Minibinder substitutions against a redoxin domain-containing protein

The target was a redoxin domain-containing protein from the Parcubacteria group.

Target sequence: MRAPEFITDGEKWLNSEPLKLADLKGKVVLIKFWTFMCSWCQQDLPGIMEIEKKYKDRGLIVLGVHSPETTFERDIEALKKQMKVLKVDFPVLTDNARQNWKAYKVENWPAYYLIDKNGDIVFNILGPGVEGQLEEEVKKLI

Starting binder: MTEEEIEKLLEQLDFDEENEIIVVYYKGKLKKLPVEKDDEEEFEENLEEIEETLIEEGIEDWVIMALDEEGNILKTISSN

Backbone model:
């Protein structure tokens, strides 16, 4: 299934310049749907960043899509502060209007989508505690 | 929430020396906001904004707990 292109109207990229999935063909993309007060999302962060570190030189791009649960979580300045506290260093797209949430048909937080080099979603899973499965699937695609 | 339920919830939390934590609990959901210690103004602002958000969204039966970096309860705010 072709991955939906990011919907960015009224949203911002943090920790990077704007990115498009169309420009990332040839790379494997791991997307984390999260929100900064989500305890399970926080639990998975160290393992996800470890995967990023291991495989970035082999063609893995890790991206976050921040889809708020509450209106407090729509506050971009609060998100920036929390990314520093949680040490999130991968690029994050804000999804305050939940357009990407809807396009990917996300059901709960945290959610992970793995996109192959052709731009197709080939695996998705709800966390927490799925870092090992994600790494196994990443290895198959890089 | 009962005292027993609060104690079980607190056992699930991870504490470190760098951060205080605001915890929000409603309908089986645990949310947490680590805040760098010694930023008392941000901590209080976050408490107020979170409470306002829960009320404005019509969320019922919630608890907010402010915890220090050692897990001691500094403040509890509840909907009831």
């Amino acid at each position: 299934m072709r991955a939906p292109e990011f919907i960015t109207d009224g949203e911002k990229w943090l920790n990077s310049e704007p990115l498009k999935l169309a420009d990332l063909k040839g790379k494997v993309v791991l997307i984390k749907f999260w929100t900064f007060m989500c305890s399970w999302c926080q639990q998975d962060l160290p393992g996800i960043m470890e995967i990023e570190k291991k495989y970035k030189d082999r063609g893995l791009i890790v991206l976050g899509v921040h889809s708020p649960e509450t209106t407090f979580e729509r506050d971009i300045e609060a998100l920036k502060k929390q990314m520093k506290v949680l040490k999130v260093d991968f690029p994050v797209l804000t999804d305050n209007a939940r357009q990407n949430w809807k396009a990917y048909k996300v059901e709960n937080w945290p959610a992970y989508y793995l996109i192959d080099k052709n731009g197709d979603i080939v695996f998705n899973i709800l966390g927490p505690g799925v870092e090992g499965q994600l790494e196994e699937e990443v290895k198959k695609l890089i | 929430m009962t005292e027993e339920e609060i104690e079980k919830l607190l056992e699930q939390l991870d504490f470190d020396e760098e951060n205080e934590i605001i915890v929000v609990y409603y309908k089986g959901k645990l949310k947490k906001l680590p805040v760098e210690k010694d930023d008392e103004e941000e901590f209080e602002e976050n408490l107020e904004e979170i409470e306002e958000t829960l009320i404005e969204e019509g969320i019922e039966d919630w608890v907010i707990m402010a915890l220090d970096e050692e897990g001691n309860i500094l403040k509890t705010i509840s909907s009831n």

All structures and outcomes here were computed: a prediction, not an experiment, settled each comparison.

1. The K32Y/N46H mutant was predicted to perform far worse against the target than the starting design. Lys32, on the binder's second strand, had paired its backbone with target Met37 and rested against target Ser39 and Gln42, while Asn46, on its second helix, had touched target Phe72. With both rings introduced, the binder could not be placed reliably, so the cause stayed unclear.

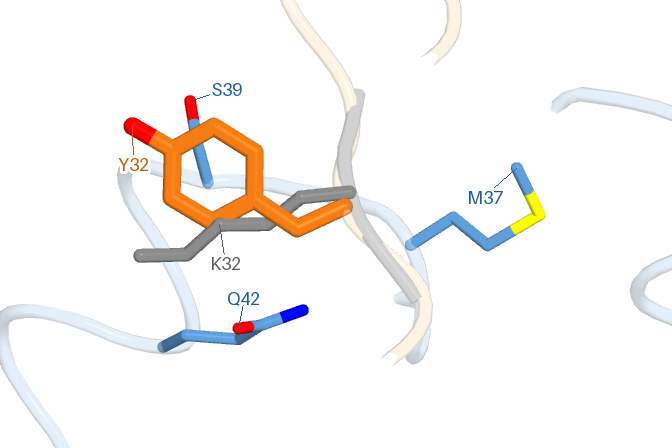
K32Y, with the old side chain in gray, the new one in orange and target Met37, Ser39 and Gln42 in blue. Dashes in these pictures mark polar contacts in a single prediction; the description keeps to bonds found in a majority of the models.

2. Put simply, E42A/I50V made the modelled binder stick less tightly than the start. On its second helix, Ala42 lost the contact with target Lys81, and Val50 kept target Phe72 but no longer reached Met37. A salt bridge from binder Lys31 to target Glu73 also disappeared. The shorter side chains probably left the interface underfilled.

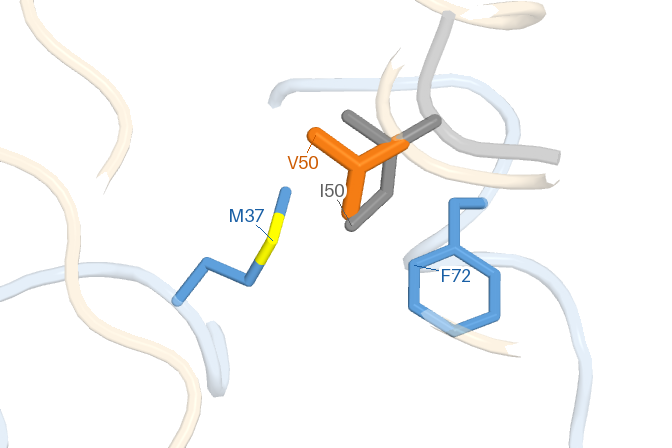
I50V beside target Met37 and Phe72.

3. Annotation for K32I/E49R: probably a better binder, by prediction. Binder Ile32 kept the backbone hydrogen bonds to target Met37 and Gln42. On the binder's second helix, Glu49 had sat near the like charge of target Asp75; Arg49 formed a salt bridge there and still lay against target Phe72. Turning repulsion into attraction plausibly helped, although neither substitution was tested alone. This mutant became the current lead.

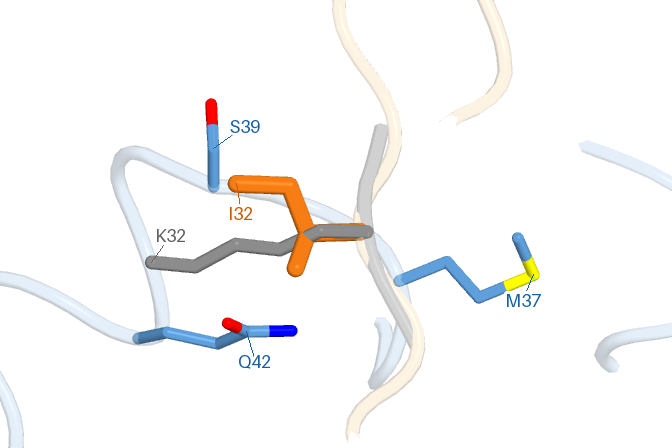
K32I beside target Met37, Ser39 and Gln42.

4. With N19T/T53L made, the binder was expected to bind far worse than the current lead. Its first-strand Asn19 had only grazed target Val85, and its second-helix Thr53 had rested on target Phe72. Leucine may have been too bulky there, but no dependable arrangement of the complex emerged to show it.

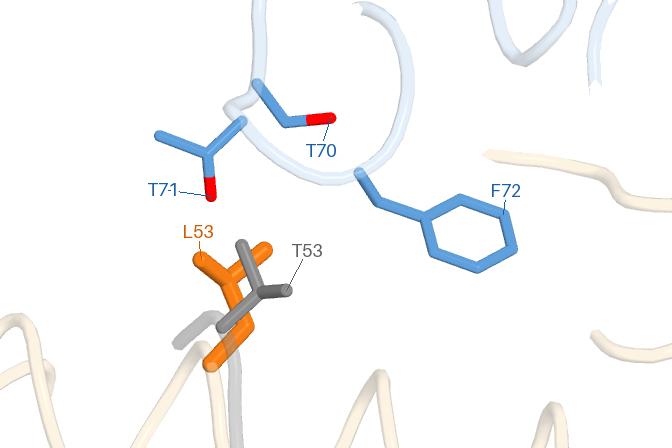
T53L beside target Thr70, Thr71 and Phe72.

5. Against the target, L30Y/L33M was computed to perform far worse than the current lead. On the binder's second strand, Tyr30 lost the backbone hydrogen bond to target Ser39 and only brushed that residue and Met37. Binder Met33 met the same target residues as leucine had: Phe36, Met37, Phe72 and Gln82. Elsewhere, binder Thr53 gained contact with target Thr71, and binder Glu57 left target Thr70. The missing bond or methionine's greater flexibility could have contributed.

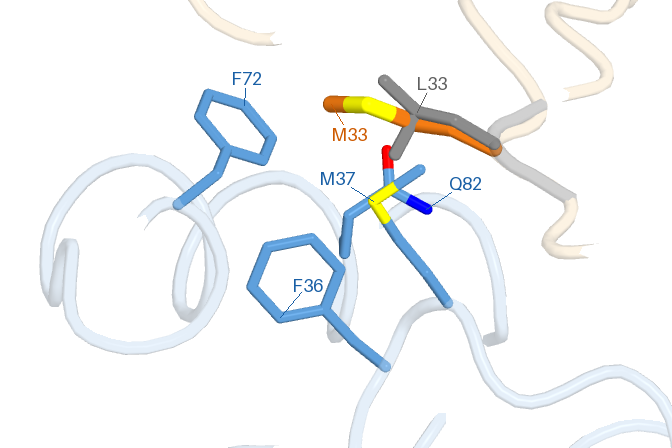
L33M among target Phe36, Met37, Phe72 and Gln82.

6. L33K/E42N made the binder stick far less tightly than the current lead in the prediction. Binder Leu33 had occupied the largely hydrophobic patch around target Phe36, Met37 and Phe72, and binder Glu42 had leaned on target Lys81. Burying a charge in that patch was probably costly, though the mutant's placement was too uncertain to confirm this.

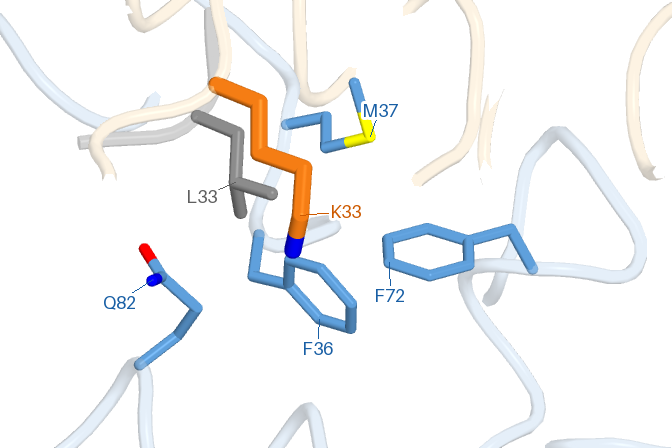
L33K, laid onto the earlier design's pose, with target Phe36, Met37, Phe72 and Gln82.

7. Annotation for N46T/R49E: predicted to be a much worse binder than the current lead. Binder Thr46 made fuller contact with target Phe72 than asparagine had. Binder Glu49 also touched that ring, but exchanged the salt bridge with target Asp75 for neighbouring negative charges. This supported a preference for positive charge at position 49, without excluding an effect of Thr46.

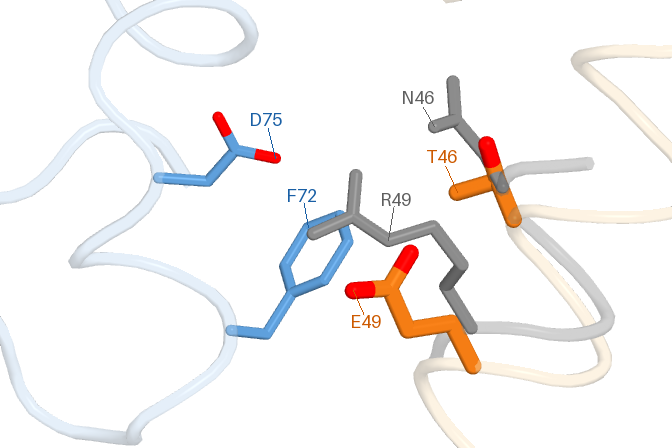
R49E and N46T beside target Phe72 and Asp75.

8. Once I32N/N46Y was made, expected binding fell far below that of the current lead. Binder Ile32 had contacted target Ser39 while its backbone bonded to target Met37 and Gln42, and binder Asn46 had skimmed target Phe72. The mutant found no convincing position. Asparagine suits strands less well than isoleucine, and tyrosine needs more room, so either might have been responsible.

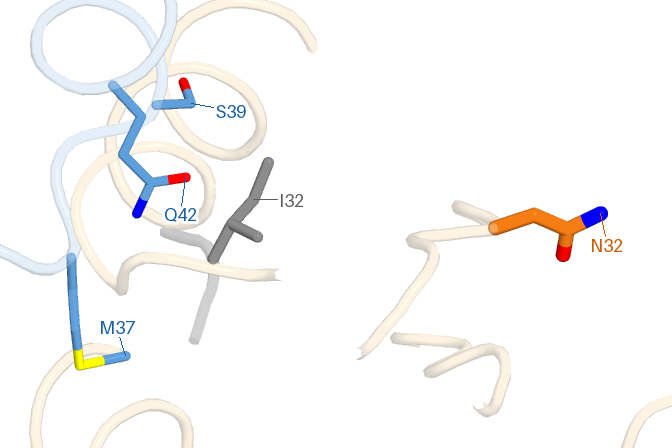
I32N, laid onto the earlier design's pose, with target Met37, Ser39 and Gln42.

9. The Y26V/R49A mutant performed far worse than the current lead in the modelling. Tyr26, on the binder's first strand, had hydrogen-bonded to target Glu69, and binder Arg49 had engaged target Phe72 and Asp75. Neither valine nor alanine could supply those polar interactions, which may explain why no reliable complex was obtained.

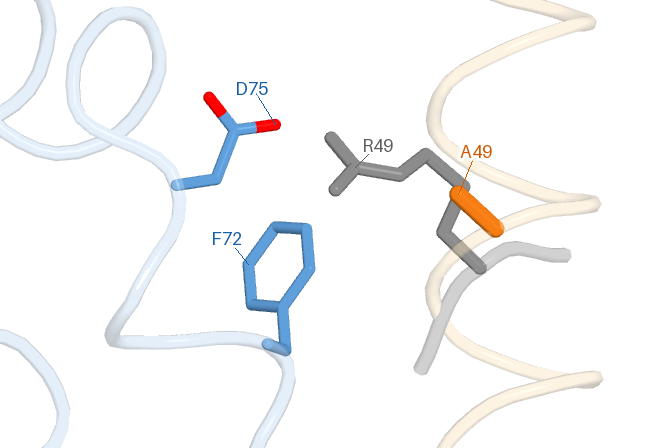
R49A beside target Phe72 and Asp75.

10. In short, Y26V/K31L made the predicted grip far weaker than the current lead's. Besides removing the binder's Tyr26 hydroxyl, it replaced Lys31, which had lain against target Met37 and formed salt bridges with target Glu69 and Glu73. New contacts could not be assigned, but two hydrophobic side chains seemed a poor match for this acidic patch.

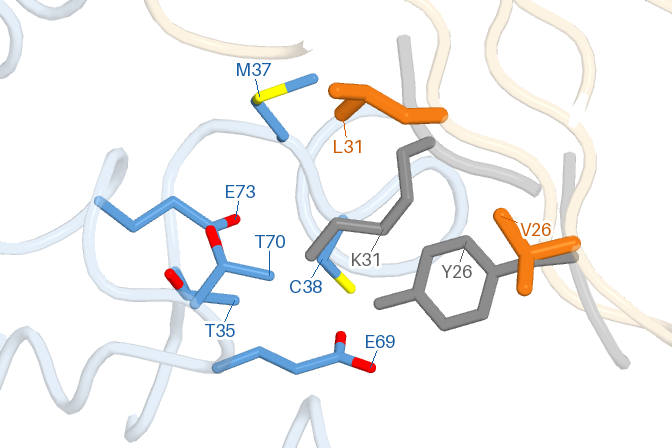
K31L and Y26V, laid onto the earlier design's pose, with target residues including Met37, Glu69 and Glu73.

11. Annotation for E42A/N46A: probably a worse binder than the current lead, as computed. Binder Ala42 scarcely reached target Lys81, against which glutamate had rested, while binder Ala46 touched target Phe72 as lightly as before. The visible change suggested that a long acidic side chain at position 42 suited the target's lysine.

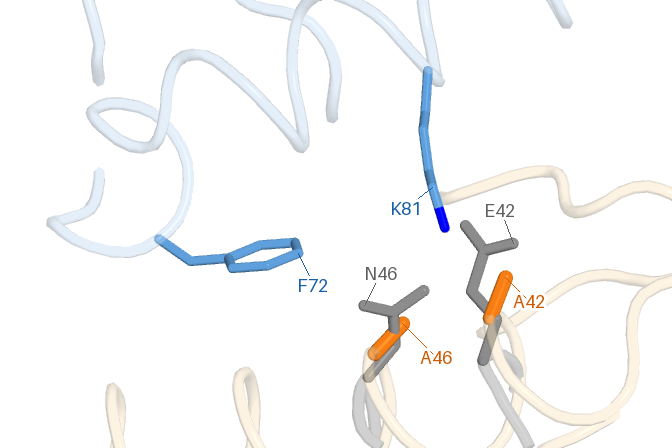
E42A and N46A beside target Phe72 and Lys81.

12. With Y26K/I32K in place, the binder was predicted to bind far worse than the current lead. It gave up the tyrosine bonded to target Glu69 and the isoleucine next to target Ser39, and its docking became uncertain. Lysine could in principle pair with Glu69, and the starting binder had accommodated Lys32, so the contacts did not readily explain the size of the loss.

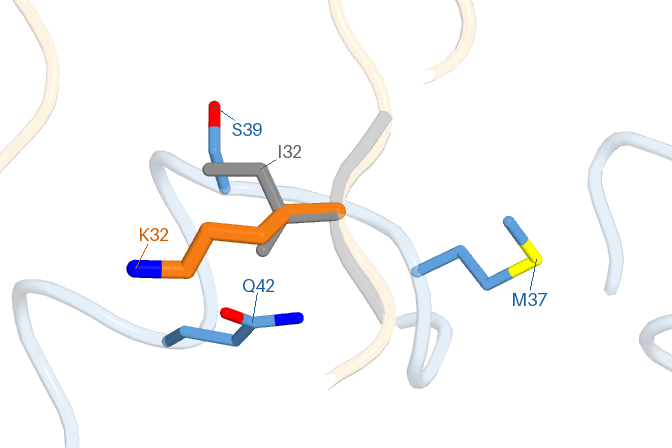
I32K beside target Met37, Ser39 and Gln42.

13. Against the target, L30Q/N46I was modelled as performing far worse than the current lead. Binder Leu30 had bonded to target Ser39 through its backbone, and binder Asn46 had made only glancing contact with target Phe72. No trustworthy placement resulted, and these sparse side-chain contacts offered no clear reason.

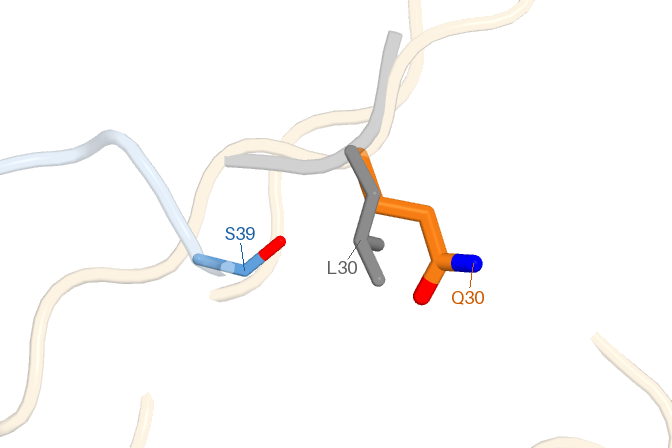
L30Q beside target Ser39.

14. Put simply, K31E/E36D left the modelled binder sticking about as tightly as the current lead. On its second strand, Glu31 still lay against target Met37 but now faced like charges at target Glu69 and Glu73, and Asp36 lost a faint contact with target Val85. Tolerance of this charge reversal suggested that the lysine's salt bridges mattered less than they appeared to. The substitutions were not kept.

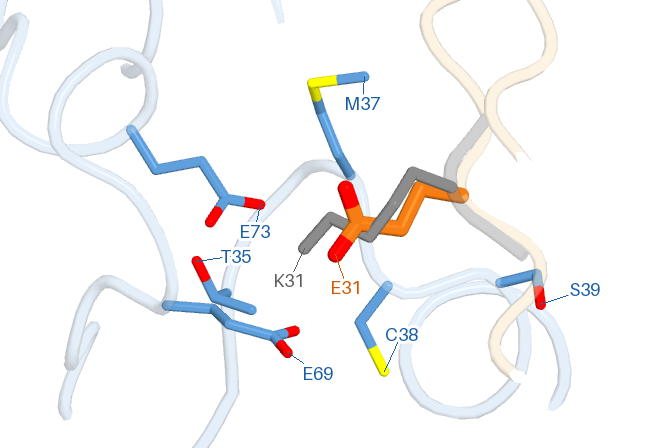
K31E among target residues including Met37, Glu69 and Glu73.

15. Annotation for E42R/I50F: expected to be a much worse binder than the current lead. Binder Arg42 made no lasting contact, possibly because target Lys81 repelled it. Binder Phe50 still touched target Met37 and Phe72, although its large ring may have fitted less well than isoleucine.

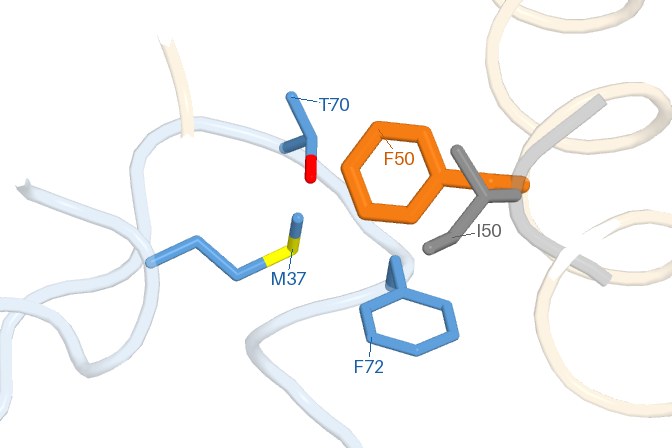
I50F beside target Met37, Thr70 and Phe72.

16. With L13F/E18L made, the binder was predicted to bind better than the current lead. Neither of these binder loop positions had contacted the target consistently, and Leu18 still did not. Phe13, however, settled against target Ser39, Trp40 and Gln43, and binder Gln12 also gained contact with Trp40. The aromatic ring probably extended the interface, though an indirect contribution from Leu18 remained possible. This mutant became the current lead.

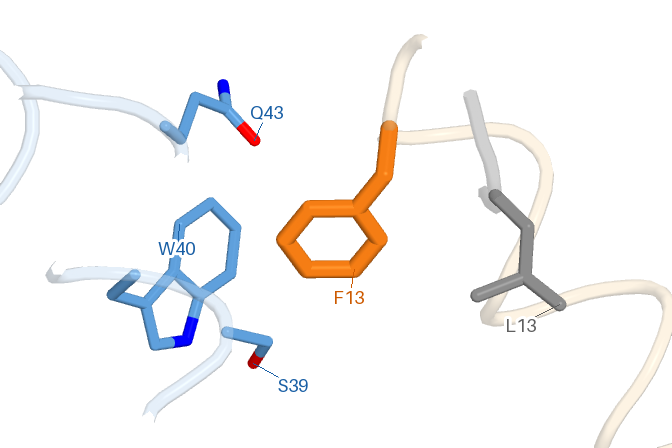
L13F, with the old binder laid onto the new pose, beside target Ser39, Trp40 and Gln43.

17. The L30I/I50L mutant was computed to perform worse against the target than the current lead. Binder Ile30 added backbone pairing and packing with target Ser39, and binder Leu50 retained target Met37 and Phe72. However, binder Gln12 and Phe13 both lost target Trp40, and Phe13 also lost Ser39. The local gain apparently came at the expense of the aromatic contact, and the mutant was not kept.

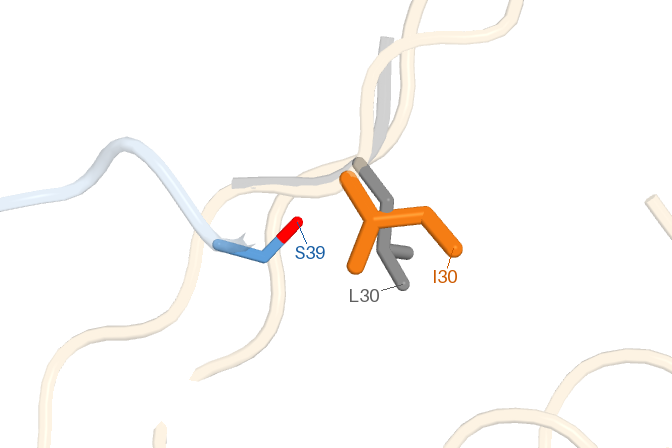
L30I beside target Ser39.

The best design was mutant 16, which carried L13F/E18L/K32I/E49R. It was predicted to bind far better than the start, with a confidently modelled interface.

Final binder: MTEEEIEKLLEQFDFDELNEIIVVYYKGKLKILPVEKDDEEEFEENLERIEETLIEEGIEDWVIMALDEEGNILKTISSN

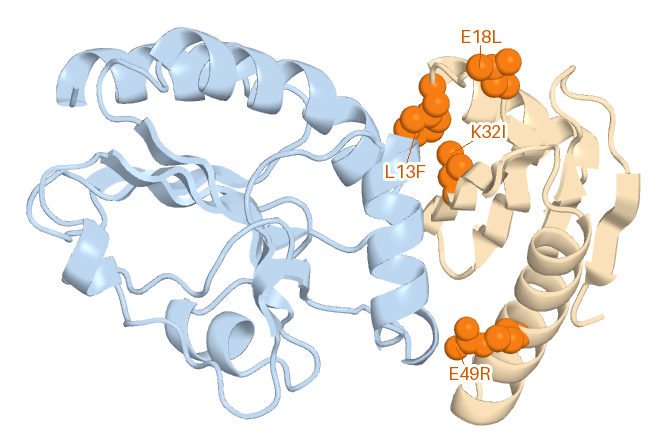
The final complex, with the target in pale blue, the binder in pale orange and side chains that differ from the start as orange spheres.

The predictions favored a binder whose second strand made backbone hydrogen bonds from positions 30, 32 and 34 to target Ser39, Met37, Gln42 and Gln82, with leucine at 30 and isoleucine at 32. Medium-sized aliphatic side chains, binder Leu33 and Ile50, covered target Met37 and Phe72, and an aromatic residue at binder position 13 reached target Trp40. Around this core, the predictions favored complementary polar partners: binder Arg49 for target Asp75, binder Glu42 for target Lys81 and binder Tyr26 for target Glu69. Binder Lys29 and Glu57 also bonded to target Glu69 and Thr71 respectively, but were never varied, while position 31 tolerated either charge.

Because substitutions came in pairs, advice on single positions remained an inference. On the binder, the predictions argued against charge at 33, an acid at 49, resizing or reshaping Ile50, and replacing Tyr26, Leu30 or Glu42. Every mutant that replaced Asn46 also fared worse despite its light contact, so the predictions favored leaving it in place too.